# A minibinder for Mucilaginibacter acetolactate synthase

A tryptophan on a short helix is the landmark of this site on acetolactate synthase from Mucilaginibacter, shown here as a sequence that may be a single domain. Beside it lie leucine and isoleucine side chains and a stretch of backbone open to hydrogen bonding.

Target sequence: MKKPATSENQFIFSIHAEDKKGLIGQLLMHFNRSSYDVQSLNVARTDISDLVLITLEACVPEAVIEPFRHKLQKIVEVYAVNFCPANDGLRKVGFYRLAKPALDARLWELMNKFGATLSSIAEHSLVISKTGSDKDLAELYALLEGPHLLGFCKSGLIREESLVPFDAL

Starting binder, 79 residues: SRRRTPEEKAEFKAYLEAKERGFRARLAEQGISPDSERGREYARQHQQMQQFRLAIFLLGRDEVFEEAEPAFEPFLDMR

All structures and outcomes here are computed, and nothing is measured. A script chooses the substitutions, and each step is compared with the incumbent, the best design up to that point.

At the start, the binder's helix 2 sets Gln48, Met49 and Phe52 against the target's Trp108, while Ala55, Ile56, Leu58 and Leu59 cover the patch formed by the target's Leu103 and Ile121. Helix 3 contributes Arg61, Val64 and Phe72. Every substitution below is in the binder.

## The Leu103 patch and the Trp108 face

Step 1. What happens with L59S in helix 2 and F75L in helix 3?

Result: The variant is far inferior by the score. Leu59 nestles among the target's Lys100, Leu103, Ile121, His124, Ser125 and Leu126, whereas Phe75 has no consistent partner. The variant cannot be placed reliably, so its contacts are unknown. A small, polar serine would leave this largely greasy pocket unfilled, which makes L59S the likelier cause, though it is not tested alone.

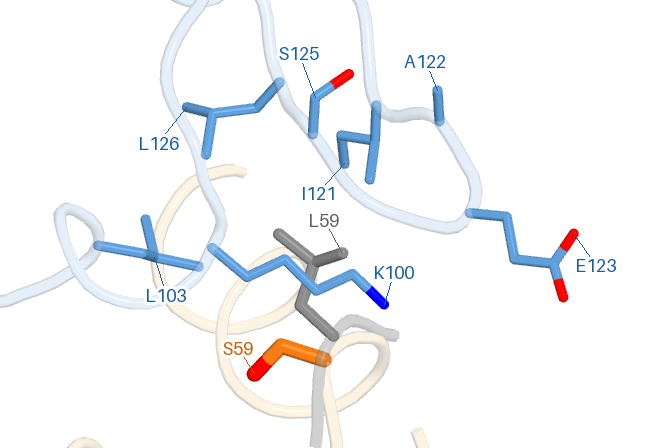
L59S beside target Lys100, Leu103, Ile121 and Leu126, with the old side chain gray, the new one orange and target residues blue. These views use one predicted model apiece and draw its polar contacts as dashes; only those that persist from model to model count as bonds in the text.

Step 2. How does the binder fare with A55T and L59W, both in helix 2?

Result: It underperforms badly in silico. In the incumbent, Ala55 lies against the target's Leu103 and Ile121, one helical turn from Leu59. Threonine adds a branch and a hydroxyl, and tryptophan adds a double ring. No dependable complex emerges, and either substitution could be crowding the patch.

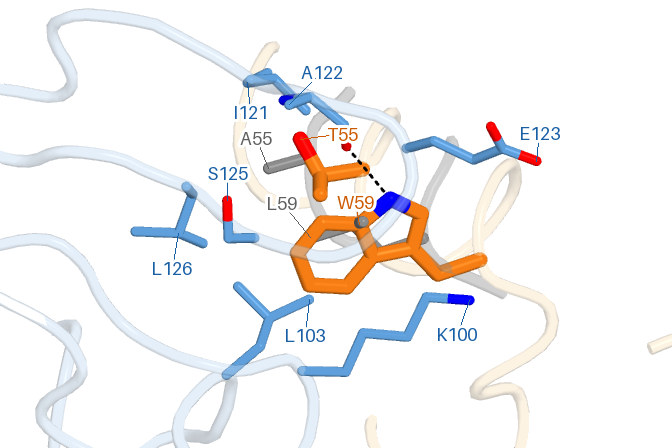
L59W and A55T near target Lys100, Leu103, Ile121 and Leu126.

Step 3. What follows from M49A in helix 2 and F72M in helix 3?

Result: The modelled interaction gets stronger, and this pair forms the new incumbent. Both positions touch the target's Trp108 before and after. The backbone of binder Ala71 gains a hydrogen bond to Trp108, while Phe52 loses contact with the target's Asp104. A smaller residue at 49 and a flexible one at 72 may let the helices settle around the tryptophan, but their shares cannot be separated.

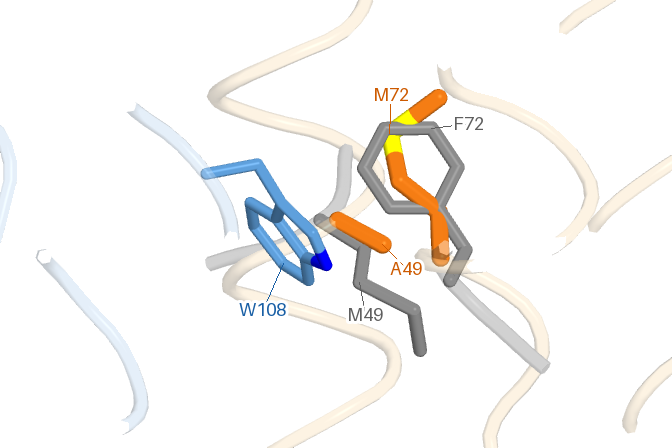
F72M and M49A around target Trp108.

Step 4. Where do L59I and M72F take the design?

Result: The modelled interaction gets much weaker. Ile59 retains the target's Lys100, Leu103, Ile121 and Leu126 and adds a backbone hydrogen bond to Lys100, but loses His124. Phe72, the original residue, still meets Trp108, and Phe52 regains Asp104. These modest shifts do not clearly explain the drop. Isoleucine's branch near the backbone may fit poorly, or the methionine may be missed.

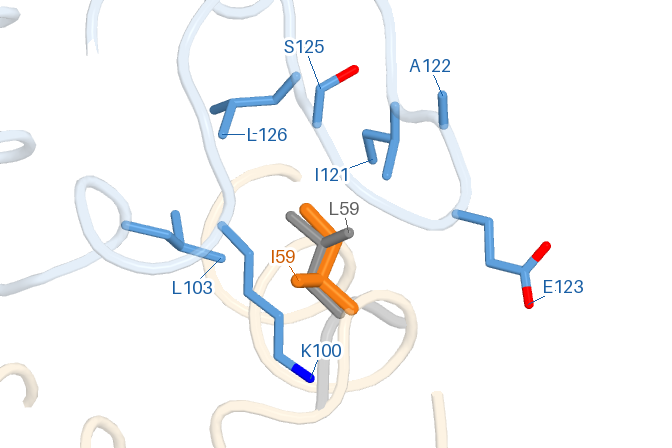
L59I among target Lys100, Leu103, Ile121 and Leu126.

## The helix around Ala105 and Trp108

Step 5. What is the effect of E67Y and M72L, both in helix 3?

Result: By the score, this pair is greatly inferior. The incumbent's Glu67 rests on the target's Ala105, and Met72 on Trp108. The variant's position is too uncertain to assign contacts. Tyrosine is much bulkier than glutamate, and leucine is less adaptable than methionine, so either could disturb how helix 3 sits.

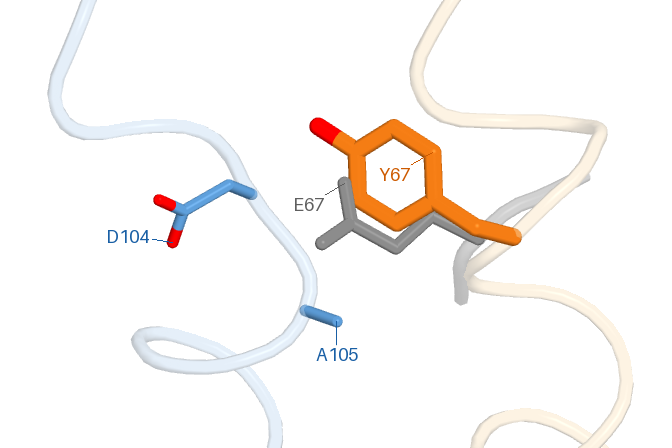
E67Y next to target Asp104 and Ala105.

Step 6. What comes of S1H at the binder's N-terminus and F52Y in helix 2?

Result: The variant underperforms by a wide margin in silico. Ser1 only grazes the target's Lys100, Glu123 and His124, and His1 has no lasting contact. Tyr52 keeps phenylalanine's contacts with Leu103, Leu107, Trp108 and Met111, and adds hydrogen bonds to the backbone of Asp104 and Trp108. The contacts alone do not explain the loss, though burying a hydroxyl among nonpolar groups may cost more than those bonds repay.

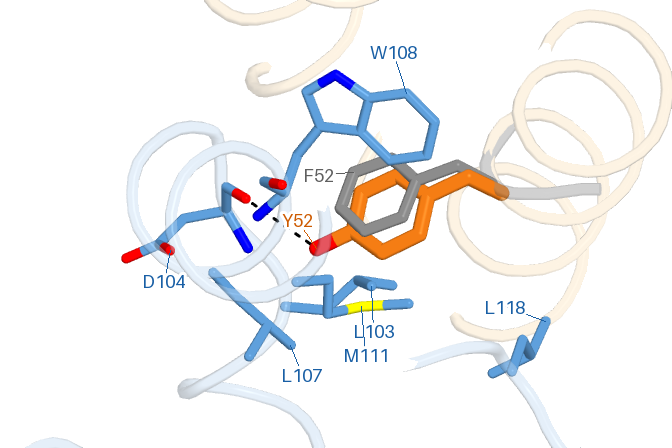
F52Y amid target Leu103, Asp104, Leu107, Trp108 and Met111.

## The rim near Leu118

Step 7. How do S1K and Q51M, the latter in helix 2, compare?

Result: The modelled interaction is essentially unchanged, and the incumbent stays. Lys1 gives up serine's faint contacts. Gln51 brushes the target's Leu118, and Met51 brushes both Leu118 and Ile121. Binder Gln48 gains a hydrogen bond to the Leu118 backbone, while Leu59 loses Ile121. Position 1 seems to matter little, which points toward F52Y in step 6 without proving it.

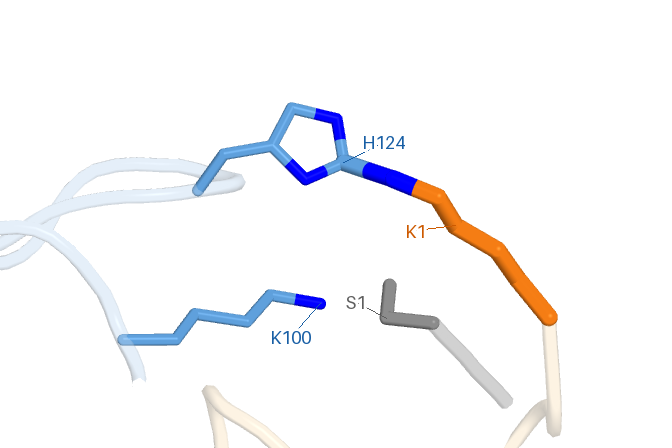
S1K near target Lys100 and His124, with the old binder laid onto the new pose.

Step 8. What does Q51L do by itself?

Result: It performs about level with the incumbent in silico and is not adopted. Like methionine, leucine skims the target's Leu118 and Ile121, and Gln48 again bonds to the Leu118 backbone. Position 51 appears too peripheral for a greasier side chain to bury much surface.

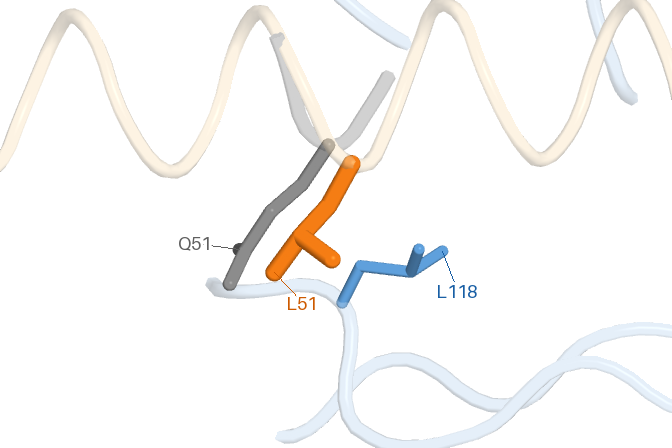
Q51L beside target Leu118.

## Helix 3 and its neighbours

Step 9. What happens with Q45V in helix 2 and F75Y in helix 3?

Result: This variant is superior by the score and becomes the incumbent. Position 45 makes only glancing contact with the target's Trp108 as either residue. Where Phe75 has no regular partner, Tyr75 lies against Trp108, Glu109 and Asn112 and hydrogen bonds to Glu109. Elsewhere, binder Glu67 comes near the like-charged Asp104, and Ala68 eases off Ala105. A hydroxyl suits this polar edge, so tyrosine is the plausible source of the gain, although Q45V accompanies it.

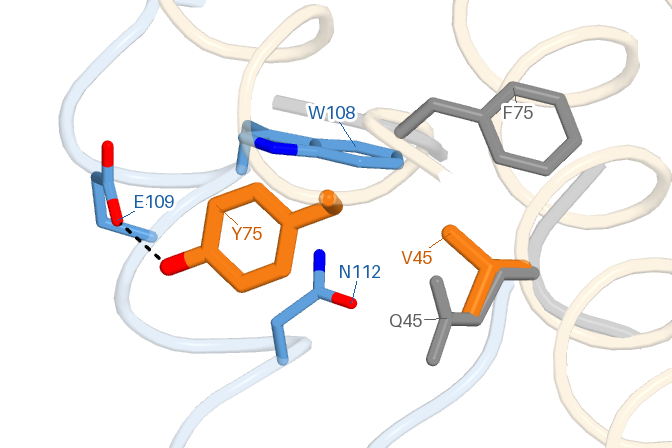
F75Y and Q45V near target Trp108, Glu109 and Asn112, with the old binder laid onto the new pose.

Step 10. What is the outcome of R61I in helix 3?

Result: The modelled interaction weakens sharply. Arg61 lies along the target's Lys100, Pro101 and Leu103 and hydrogen bonds to their backbone. Isoleucine has neither that reach nor any side-chain donor, and the prediction settles on no trustworthy arrangement. Since this substitution stands alone, the arginine's bonds probably help anchor the binder.

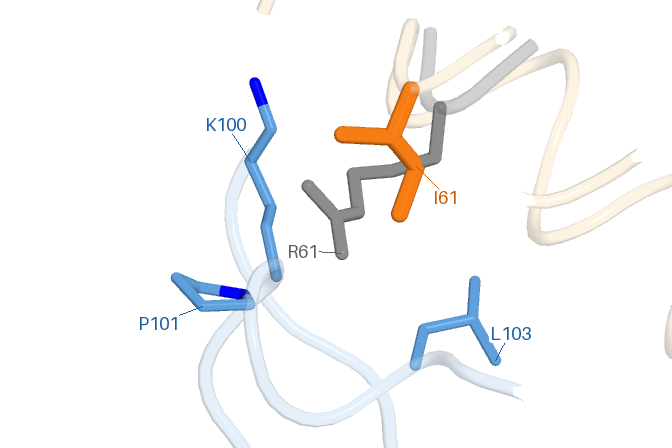
R61I beside target Lys100, Pro101 and Leu103.

Step 11. How does the design respond to L58I in helix 2 and A68L in helix 3?

Result: It underperforms heavily in silico. Position 58 touches the target's Ile121 as either leucine or isoleucine. Ala68 lightly touches Ala105, whereas Leu68 reaches Trp108 instead. The longer side chain may crowd the tryptophan, or isoleucine may sit less well in helix 2.

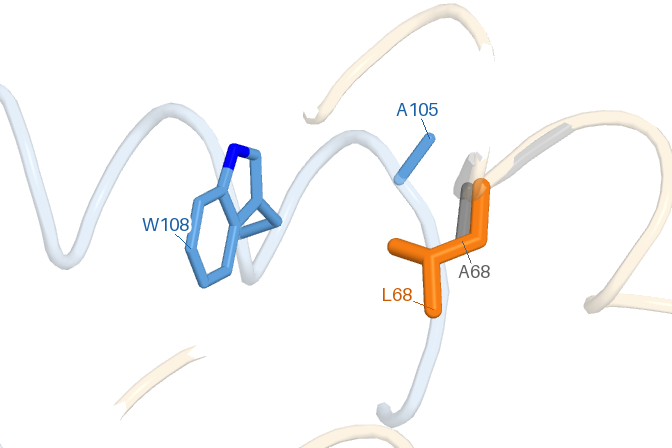
A68L near target Ala105 and Trp108.

Step 12. What about L58I together with V64D in helix 3?

Result: The combination is far inferior by the score. Ile58 again keeps the target's Ile121, but Asp64 loses the contact that Val64 makes with Asp104, plausibly because the two negative charges repel. Binder Arg61 loses its hold on Lys100 and its hydrogen bond to the Leu103 backbone. New contacts from Leu54 to Ile121 and from Ala71 to Ala105 do not compensate. L58I is shared with step 11 and could contribute to both losses.

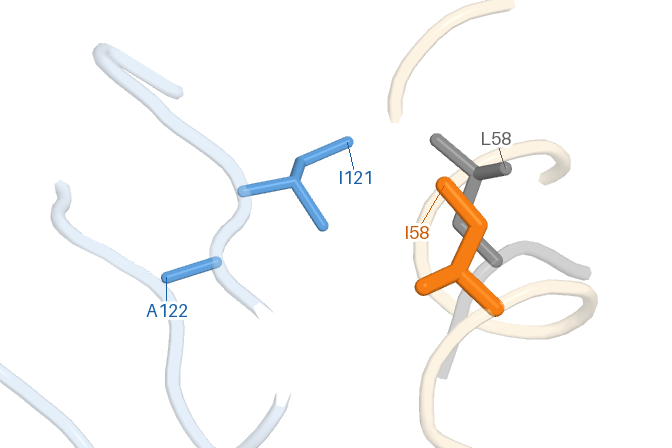
L58I next to target Ile121 and Ala122.

## The Ile121 patch and the Ala105 edge

Step 13. What do L59Y in helix 2 and E67Q in helix 3 bring?

Result: The modelled interaction is much weaker. Tyr59 still touches the target's Lys100, Leu103, Ile121 and Leu126 and hydrogen bonds to the backbone of Ala122 and Ser125, but loses His124. Binder Leu58 leaves Ile121 and Arg61 lies less closely against Lys100 and Leu103, although Gln48 bonds to the Leu118 backbone. Gln67 removes the like-charge pairing with Asp104, yet loses glutamate's hydrogen bond to the Ala105 backbone. The ring may displace its neighbours, but either substitution could be responsible.

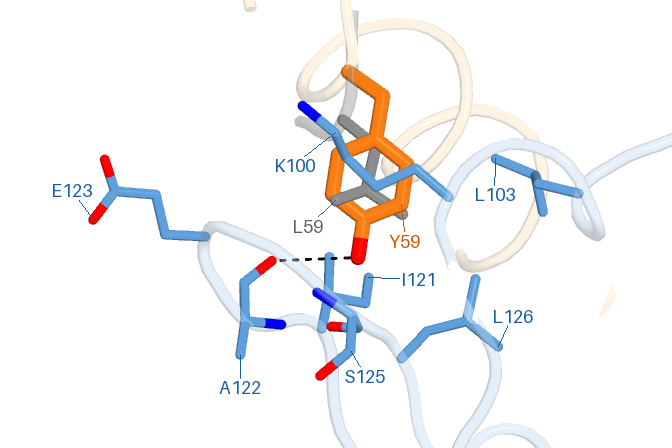
L59Y among target Lys100, Leu103, Ile121, Ala122, Ser125 and Leu126.

Step 14. What happens with A55H alone?

Result: The variant underperforms severely in silico. Alanine's methyl group fits against the target's Leu103 and Ile121, and with histidine no reliable complex is predicted. There is probably no room for a larger, polar residue, a reading that also fits threonine in step 2.

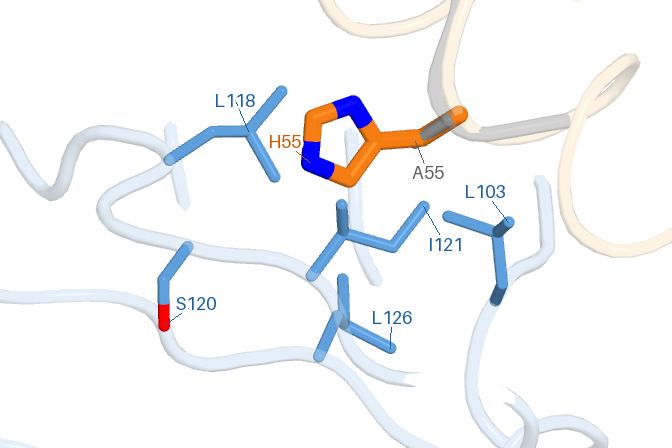
A55H near target Leu103, Leu118, Ile121 and Leu126.

Step 15. And what does A68V do alone?

Result: It outperforms the incumbent in silico and replaces it. Where alanine just reaches the target's Ala105, valine presses against both Ala105 and Asp104, while binder Val64 loses its Asp104 contact. Valine seems to fill a shallow gap without extending to Trp108, as leucine does in step 11.

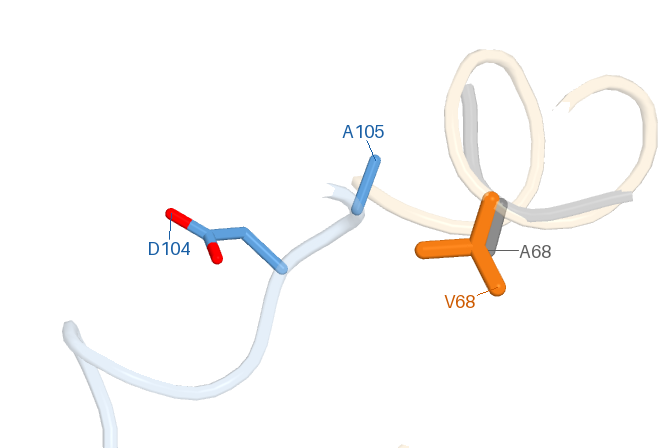
A68V against target Asp104 and Ala105.

## What the target wants

The best design overall carries Q45V, M49A, A68V, F72M and F75Y. It is far superior to the start by the score, and its interface is predicted with confidence.

Final binder: SRRRTPEEKAEFKAYLEAKERGFRARLAEQGISPDSERGREYARVHQQAQQFRLAIFLLGRDEVFEEVEPAMEPYLDMR

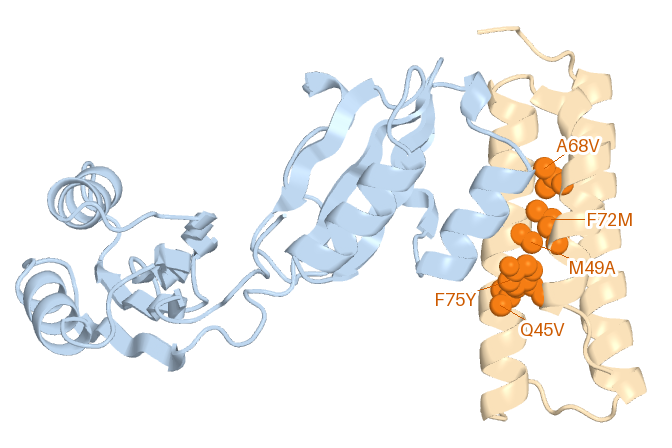
The whole final complex, with the target pale blue, the binder pale orange and side chains that differ from the start as orange spheres.

The predictions favor a close nonpolar fit over the target's Leu103 and Ile121: phenylalanine at binder position 52, a small alanine at 55 and leucine at 59, flanked by Ile56 and Leu58. Arginine at 61 supplies the reach and hydrogen bonds for the backbone of Lys100, Pro101 and Leu103.

Around the target's Trp108, they favor Ala49 together with a flexible Met72, and Tyr75, introduced with Val45, facing Glu109. A compact valine at 68 suits Asp104 and Ala105. Binder positions 1 and 51 appear to offer little.

They argue most directly against a bulky, polar residue at 55 and against losing Arg61. Replacing Leu59, Leu58, Glu67 or Met72, adding a hydroxyl at 52, or placing aspartate at 64 or leucine at 68 also looks risky, though each is seen only alongside another substitution. On this site, extra hydrogen bonds do not by themselves promise stronger predicted binding.